A glutamate on a loop of the target, followed by an alanine and a phenylalanine, puts a negative charge right beside a nonpolar patch. The target is a DUF5675 domain-containing protein from an uncultured Caudovirales phage, possibly just one domain of it, and the binder is a nanobody.

Target sequence: MMIEMIRDMSLSYCTLGRIIINGKTFFTIERPWIPDAQAIGGRKGVSCIPLGEYRLDRHNGEAFQKVWALVNPSLGVYHLPQDVPTLQKPFARTACLIHPANFAHELRGCIAPGKNRAQDGAKQWMVSRSRDAVNEIRTLIGSALDVRITITDFQQRKTNELRIP

Starting nanobody: DVQLQASGGGSVQAGGSLRLSCVASQNIDDFLFMGWYRQVPGSQRERVALIHGGLPLYAGSVEGRFTISRDNAKNSIYLQMNNLKPEDSAVYYCRAKGDDGYWGQGTQVTVSS

In silico complex, binder last:
């Protein structure tokens, strides 16, 4: 199973996007991309994860159960701390999950899906009905064993589709 | 070595309120999450509330009645417990998790009917 995620807006405080799975679309919110010269996966705790292809591992942790972790060790993103090679531990990203949340400031590198995209009373971008979105994604993934997700951005897609009328 | 100091327990009648505090010996931004567990004698510790990054998470039995918060300047988290019930009586433990996990000493909460 191949899932597509497209980031379509980058702001100083968040990244907005969408997940497309079996023709169904869910809006997403993440932290902004914050690079770190020592960490290919971005600045720990404050950045979203890099563009690229990831394996989805099922995750049942202390904080979140029945969700998924994105994994690509070549991008510095691992499932659990014990999966990280010793020399990479200061820089690696771990437990980068798809889980319920509404705002970027509630995340440390995870992806929050929602049924809707909205702004709150302070004009901050958010997703809503995030628990519903996670539940529907769970149904669509079902018992599939080899699930992958690609993260691309709208700028990259527009560049690749350049045509002059 | 991380130290977690919990306080604010006590006795209260049903419908009352208590506020628990937990002070960490280091910057709480270093943890993936912090929160509260509780334990009744003869049972395992159960999750009550966590704050993961900036996201509060609650057990179903306390949602709407309890509020977890943090104050980074004081290296502290808090649990505001409202509309307390006798079944909320337990020893409450502060929890912090980064690469390793840490527990505070418990603080007793007793709710009488």
């Amino acid at each position: 199973m191949m899932i597509e995620m497209i980031r379509d807006m980058s702001l100083s405080y968040c990244t907005l996007g969408r997940i497309i799975i079996n023709g169904k679309t869910f809006f997403t919110i993440e932290r902004p991309w914050i690079p770190d010269a020592q960490a290919i996966g971005g600045r720990k705790g404050v950045s979203c994860i890099p563009l690229g292809e990831y394996r989805l591992d099922r995750h049942n942790g202390e904080a979140f159960q029945k969700v998924w972790a994105l994994v690509n060790p070549s991008l510095g993103v691992y499932h659990l701390p014990q999966d990280v090679p010793t020399l990479q531990k200061p820089f690696a990203r771990t437990a980068c999950l798809i889980h319920p949340a509404n705002f970027a400031h509630e995340l440390r590198g995870c992806i929050a899906p929602g049924k809707n995209r909205a702004q709150d009373g302070a004009k901050q971008w958010m997703v809503s009905r995030s628990r519903d979105a996670v539940n529907e994604i769970r149904t669509l993934i079902g018992s599939a064993l080899d699930v992958r997700i690609t993260i691309t951005d709208f700028q990259q897609r527009k560049t690749n589709e350049l045509r002059i009328p | 070595d991380v130290q977690l100091q919990a306080s604010g327990g006590g006795s209260v009648q049903a419908g009352g309120s208590l506020r628990l505090s937990c002070v960490a010996s280091q910057n709480i931004d270093d943890f993936l999450f912090m929160g509260w567990y509780r334990q009744v004698p003869g049972s395992q510790r159960e999750r009550v509330a966590l704050i993961h990054g900036g996201l509060p998470l609650y057990a179903g039995s306390v949602e709407g009645r309890f509020t977890i918060s943090r104050d980074n300047a004081k290296n502290s988290i808090y649990l505001q417990m409202n509309n307390l019930k006798p079944e909320d009586s337990a020893v409450y433990y502060c929890r912090a998790k980064g690469d390793d996990g840490y527990w505070g000493q418990g603080t007793q909460v007793t709710v009488s009917s």

Every structure here, and every gain, loss or tie in binding, is a computational estimate rather than a measurement. Residues are numbered sequentially along each chain, not by an antibody scheme. Each variant is built on and compared with the template, the best design up to that point.

Problem: The binder's Leu32, in CDR1, only grazes the target's Arg108. The claim is that L32E is predicted to bind better than the template. Agree or disagree?

Solution: Agree, and L32E joins the template. Glu32 lightly touches the target's Ala95 and Arg108. A negative charge may suit the nearby arginine, though no salt bridge appears.

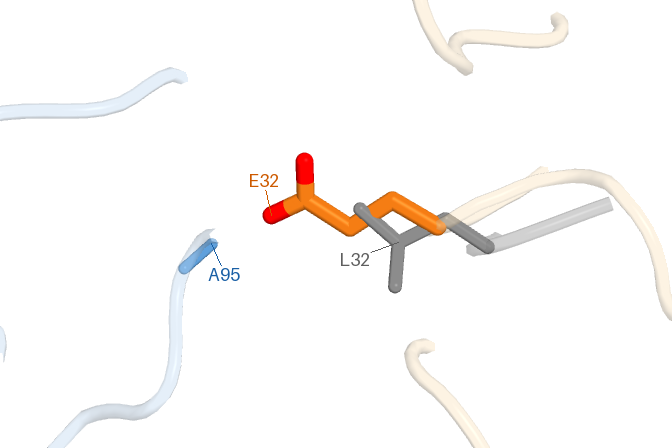
L32E near the target's Ala95, with the old side chain gray, the new one orange and target residues blue. Only one of the repeated predictions is pictured each time, with dashes for its possible hydrogen bonds; the discussion ignores those that don't recur across predictions.

Problem: The binder's Arg95, in CDR3, forms a salt bridge with the target's Glu62. What is the expected effect of R95S?

Solution: It is expected to diminish binding sharply, and the template stands. The variant cannot be placed on the target with confidence. Serine is short and uncharged, so the lost ion pair is the likely cause.

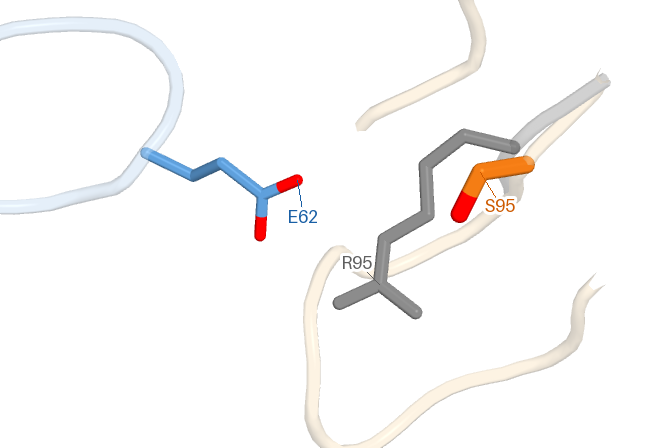
R95S overlaid on the template's pose, with the target's Glu62.

Problem: The binder's Gly54, in CDR2, brushes the target's His105 and Glu106. Does G54Y improve predicted binding?

Solution: No, it stays about the same, and the change is not kept. Tyr54 only skims the target's Arg31, His105 and Glu106, which suggests room for a ring but little for it to grip.

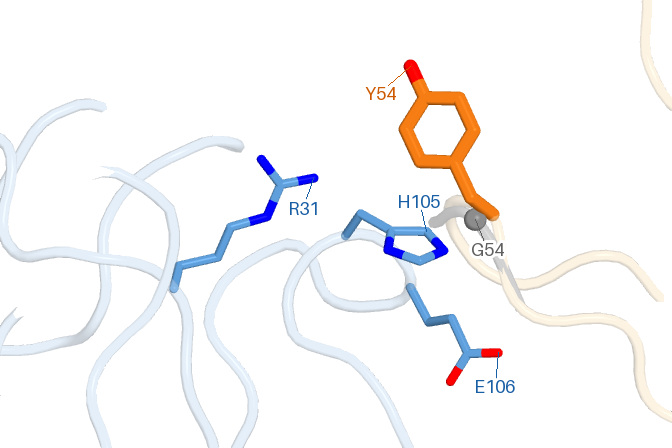
G54Y with the target's Arg31, His105 and Glu106.

Problem: In CDR3, the binder's Arg95 pairs with the target's Glu62, while its Asp99 barely reaches the target's Pro81 and Lys89. Is R95N+D99F predicted to bind worse than the template?

Solution: Yes, far worse, and both changes are dropped. No reliable pose emerges. Asparagine, like serine, cannot supply the positive charge, which could be explanation enough. The part played by Phe99 cannot be separated out.

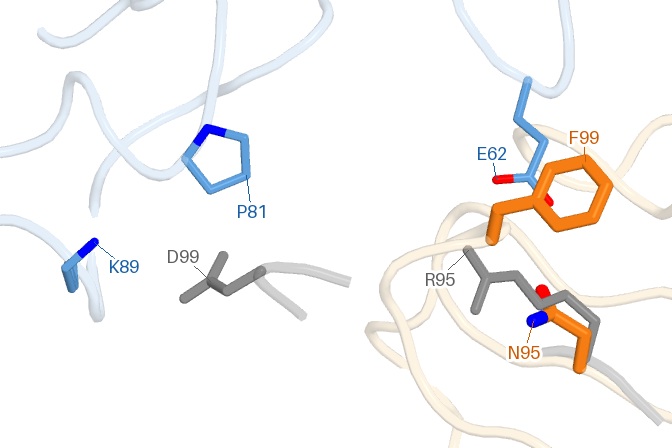
R95N+D99F overlaid on the template's pose, with the target's Glu62, Pro81 and Lys89.

Problem: The binder's Leu55, in CDR2, rests against the target's Phe64, Ala101 and Glu106. Where does L55I land relative to the template?

Solution: On par in the prediction, so leucine stays. Ile55 keeps the target's Ala101 and Glu106 but loses Phe64, while the binder's Gly54 gains a backbone-to-backbone hydrogen bond with that glutamate. The loss and the gain may cancel.

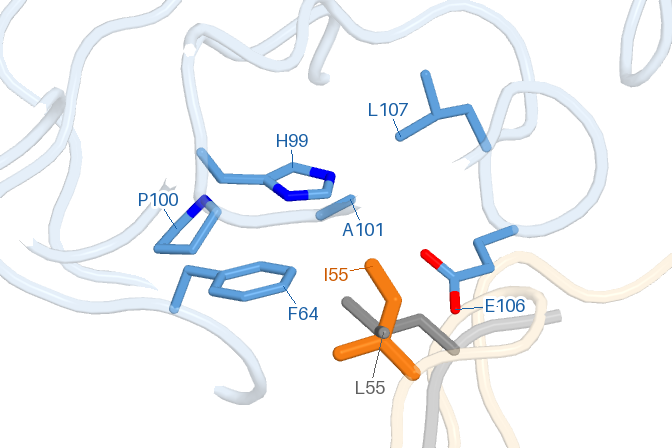
L55I with the target's Phe64, His99, Pro100, Ala101, Glu106 and Leu107.

Problem: The binder's Phe33, in CDR1, lies against the target's Glu62 and Ala63. By your best estimate, does F33Y strengthen, weaken or preserve binding?

Solution: It weakens it, by this estimate, and is set aside. Tyr33 hydrogen-bonds to the target's Glu62 and still presses against it, but leaves Ala63. In the binder's framework, Tyr37 stops packing against that glutamate and Arg47 loses its hydrogen bond to the alanine's backbone. The added hydroxyl seems to disturb an already well-fitted cluster.

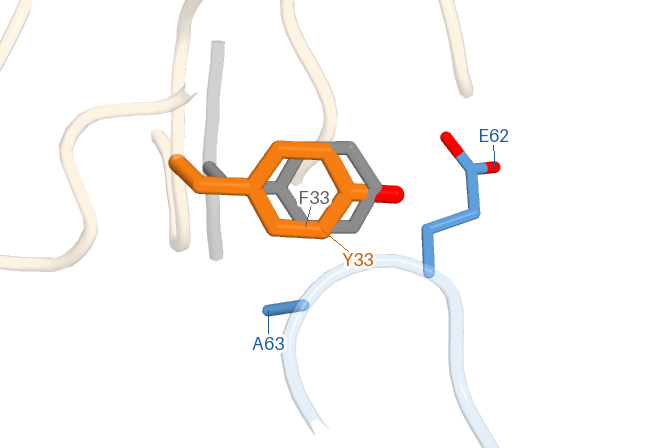
F33Y with the target's Glu62 and Ala63.

Problem: The binder's Gly53, in CDR2, makes glancing contact with the target's Arg108. The claim is that G53D beats the template in predicted binding. Agree or disagree?

Solution: Disagree; it is modelled to bind much worse, and glycine stays. Asp53 packs against the target's Leu107 and Arg108 without forming a salt bridge, and the binder's Arg47 loses its bond to the backbone of the target's Ala63. A side chain here may nudge the binder out of position, or the turn may need glycine's flexibility.

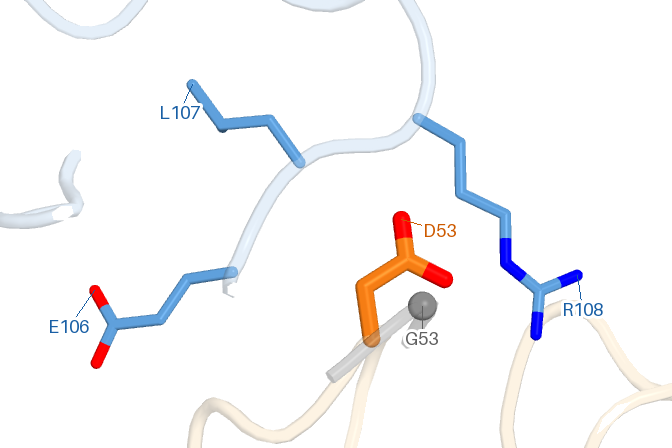
G53D with the target's Glu106, Leu107 and Arg108.

Problem: The binder's His52, in CDR2, sits against the target's Ala63 and Phe64. How is H52Y expected to affect binding?

Solution: It is expected to enhance it, and H52Y enters the template. Tyr52 holds both contacts, and the binder's Gly54 gains a backbone hydrogen bond with the target's Glu106. The larger ring probably covers the nonpolar patch better and helps seat the loop.

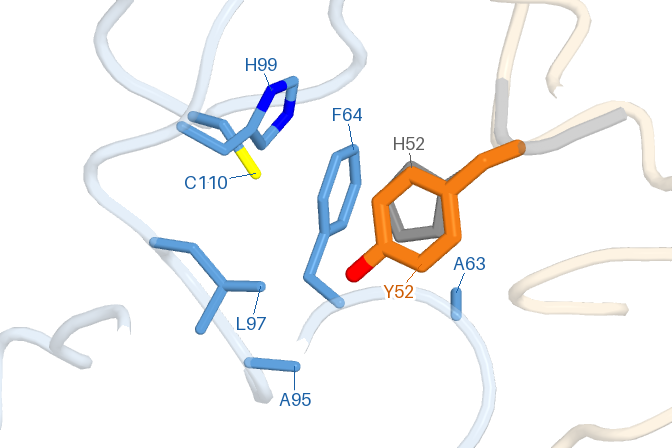
H52Y with the target's Ala63, Phe64, Ala95, Leu97, His99 and Cys110.

Problem: The binder's Tyr52 and Leu57, both in CDR2, share the target's Ala63 and Phe64. Does Y52I+L57Y raise predicted binding?

Solution: No, it falls steeply, and neither change is kept. The model finds no dependable way to dock this variant. Removing a ring at one position and adding one at the other plausibly spoils the fit around the patch, but either change could be responsible.

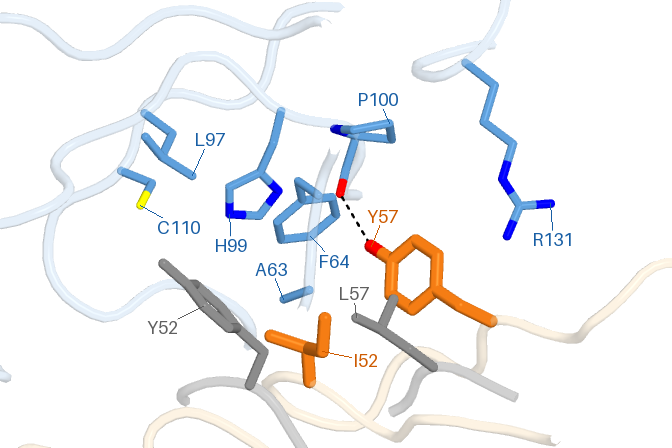
Y52I+L57Y with the target's Ala63, Phe64, Leu97, His99, Pro100, Cys110 and Arg131.

Problem: The binder's Gly54 now shares a backbone hydrogen bond with the target's Glu106, and the binder's Asp99 leans on the target's Pro81. Is G54Q+D99M a weaker predicted binder than the template?

Solution: No, they are comparable, and the template is unchanged. Gln54 only brushes the target's His105 and Glu106, and Met99 hardly meets its Pro81. The backbone hydrogen bond to the target's Arg108 passes from the binder's Asp29 to its Glu32, and the binder's Glu63 gains a salt bridge with the target's Arg131. These shifts appear to balance.

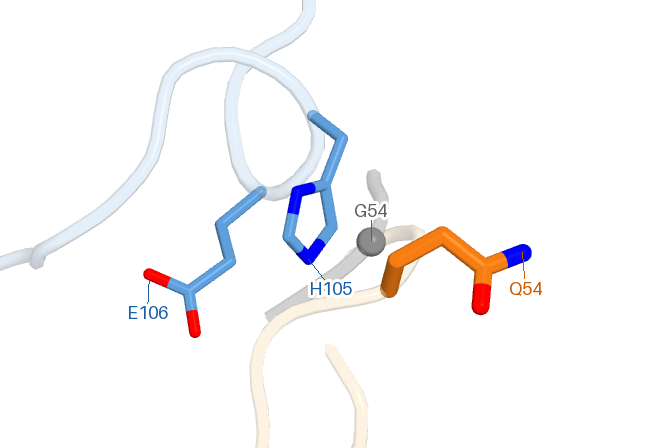
G54Q with the target's His105 and Glu106.

Problem: The binder's Tyr52 covers the target's Ala63 and Phe64, and the binder's Leu55 meets the target's Phe64, Ala101 and Glu106. Where does Y52I+L55N fall relative to the template?

Solution: Far below it in predicted binding, so both changes are discarded. No trustworthy pose is found. Losing a ring and making a nonpolar neighbor polar could strip much of the cover from the target's Phe64. Both variants carrying Ile52 fare badly, but neither tests it alone.

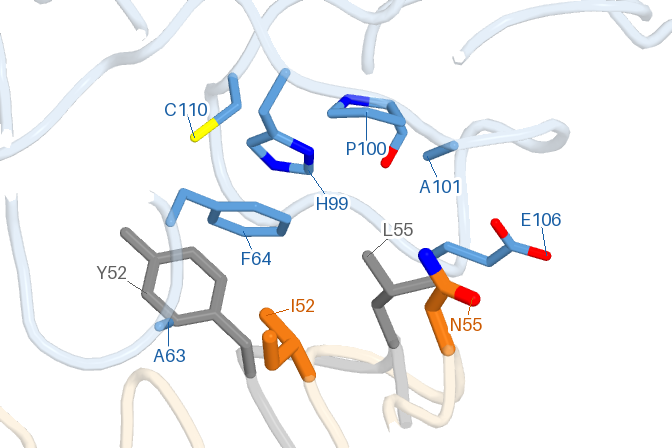
Y52I+L55N with the target's Ala63, Phe64, His99, Pro100, Ala101, Glu106 and Cys110.

Problem: The binder's Leu57 touches the target's Ala63 and Phe64. Would you estimate that L57V strengthens, weakens or preserves binding?

Solution: The estimate is that it weakens it, so leucine remains. Val57 reaches only the target's Phe64. The binder's Phe33 also comes away from the target's Ala63, and the binder's Asp99 from the target's Pro81. Valine is probably too short to keep this face snug.

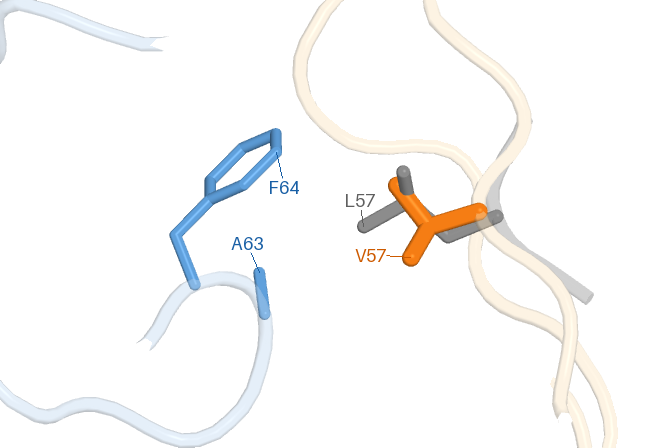
L57V with the target's Ala63 and Phe64.

Problem: The binder's Leu55 spans the target's Phe64, Ala101 and Glu106. The claim is that L55S is a better predicted binder than the template. Agree or disagree?

Solution: Disagree; it is computed to bind far worse and is not kept. Ser55 retains only the target's Glu106, although the binder's Tyr52 picks up the target's His99. A small polar side chain likely leaves the surface around the target's Phe64 and Ala101 poorly covered.

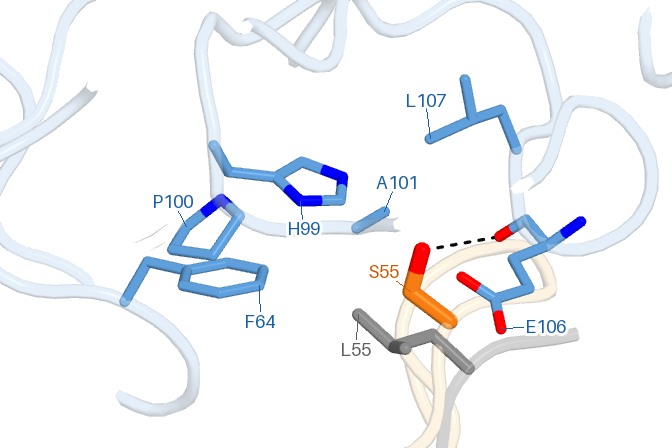
L55S with the target's Phe64, His99, Pro100, Ala101, Glu106 and Leu107.

Problem: The binder's Leu55 contacts the target's Phe64, Ala101 and Glu106, and the binder's Asp99 contacts the target's Pro81. What effect on binding is expected from L55Y+D99E?

Solution: An enhancement is expected, and both changes go into the template. Tyr55 keeps leucine's partners, adds the target's His99 and Pro100, and makes a backbone-to-backbone hydrogen bond with its Glu106. The binder's Tyr52 now packs against the target's Leu97 and His99 and hydrogen-bonds to the backbone of its Ala95. Glu99, longer than aspartate, stays on the target's Pro81 and forms a salt bridge with its Lys89. Fuller packing and the new ion pair may both help, but their shares are unknown.

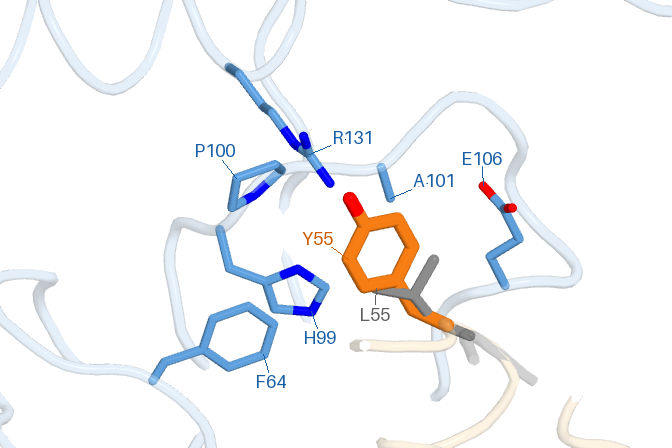
L55Y with the target's Phe64, His99, Pro100, Ala101, Glu106 and Arg131.

Problem: The binder's Leu57 still lies on the target's Ala63 and Phe64. Does L57R make predicted binding stronger?

Solution: No, it makes it weaker, and the template holds. Arg57 packs against the target's Phe64 and hydrogen-bonds to the backbone of its Ala63, while the binder's Arg47 loses its own bond to that backbone. One hydrogen bond seems merely to replace another, at the cost of leucine's packing on the alanine.

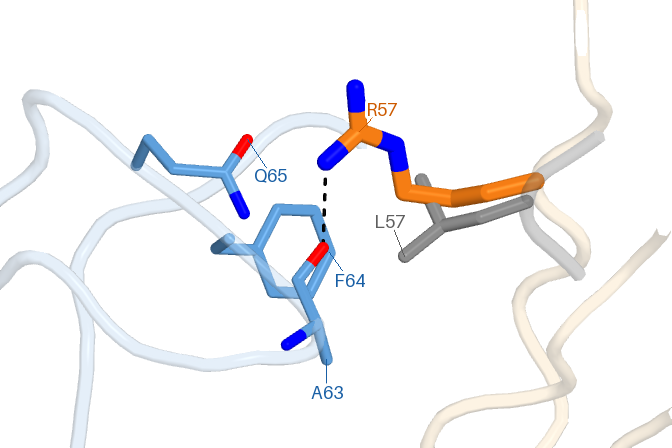
L57R with the target's Ala63, Phe64 and Gln65.

Problem: The binder's Tyr55 packs against the target's Phe64, His99, Pro100, Ala101 and Glu106, with a backbone hydrogen bond to the glutamate. Is Y55V predicted to bind worse than the template?

Solution: Yes, worse, so tyrosine stays. Val55 touches only the target's Glu106, without the hydrogen bond, and the binder's Tyr52 loses the target's Ala95, Leu97 and His99. The large ring apparently both fills this surface and supports its neighbor. Since Glu99 is unchanged, the comparison shows tyrosine outdoing valine in its own right.

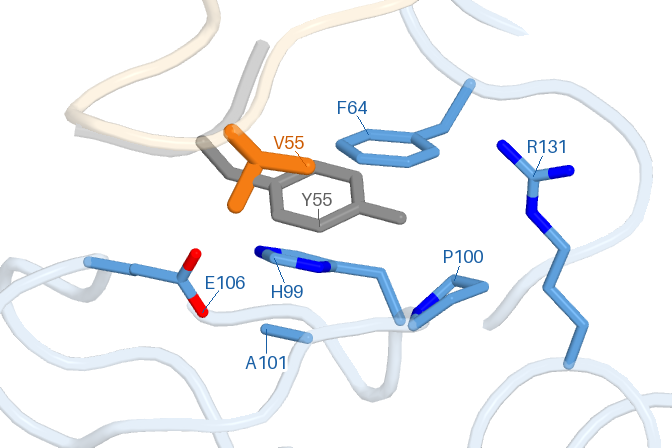
Y55V with the target's Phe64, His99, Pro100, Ala101, Glu106 and Arg131.

The best design overall carries L32E+H52Y+L55Y+D99E. It is predicted to bind far better than the starting nanobody, and its interface is modelled with confidence.

Final nanobody: DVQLQASGGGSVQAGGSLRLSCVASQNIDDFEFMGWYRQVPGSQRERVALIYGGYPLYAGSVEGRFTISRDNAKNSIYLQMNNLKPEDSAVYYCRAKGEDGYWGQGTQVTVSS

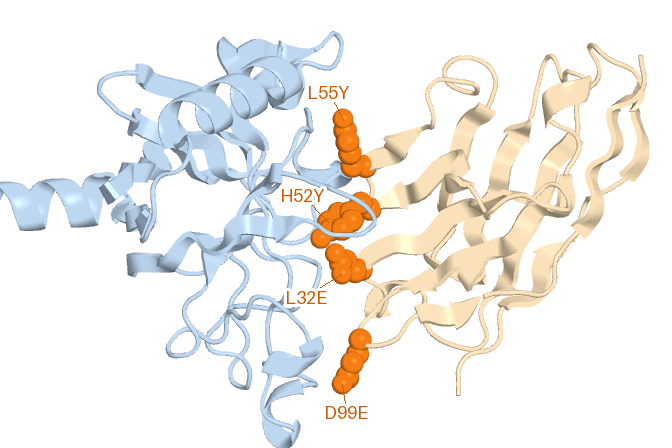
The whole final complex, with the target pale blue, the binder pale orange and the side chains that differ from the start as orange spheres.

The predictions favor a binder that surrounds the target's Glu62, using Arg95 for a salt bridge, Phe33 for packing, and Tyr37 and Arg47 for hydrogen bonds to its side chain and backbone. Over the target's Ala63 and Phe64 they favor nonpolar cover from the binder's Leu50 and Leu57, with tyrosines at binder positions 52 and 55 extending toward the target's Leu97, His99, Pro100 and Ala101.

At the edges they favor glutamate at binder position 32, near the target's Ala95 and Arg108. Glutamate at binder position 99 reaches the target's Lys89, though its benefit is never tested alone. Binder position 54 tolerates larger side chains without a predicted gain.

The changes to avoid in the binder, by these predictions, are removing the charge at 95, adding a hydroxyl at 33, putting aspartate in place of Gly53, shrinking the side chain at 55, and making 57 shorter or positively charged.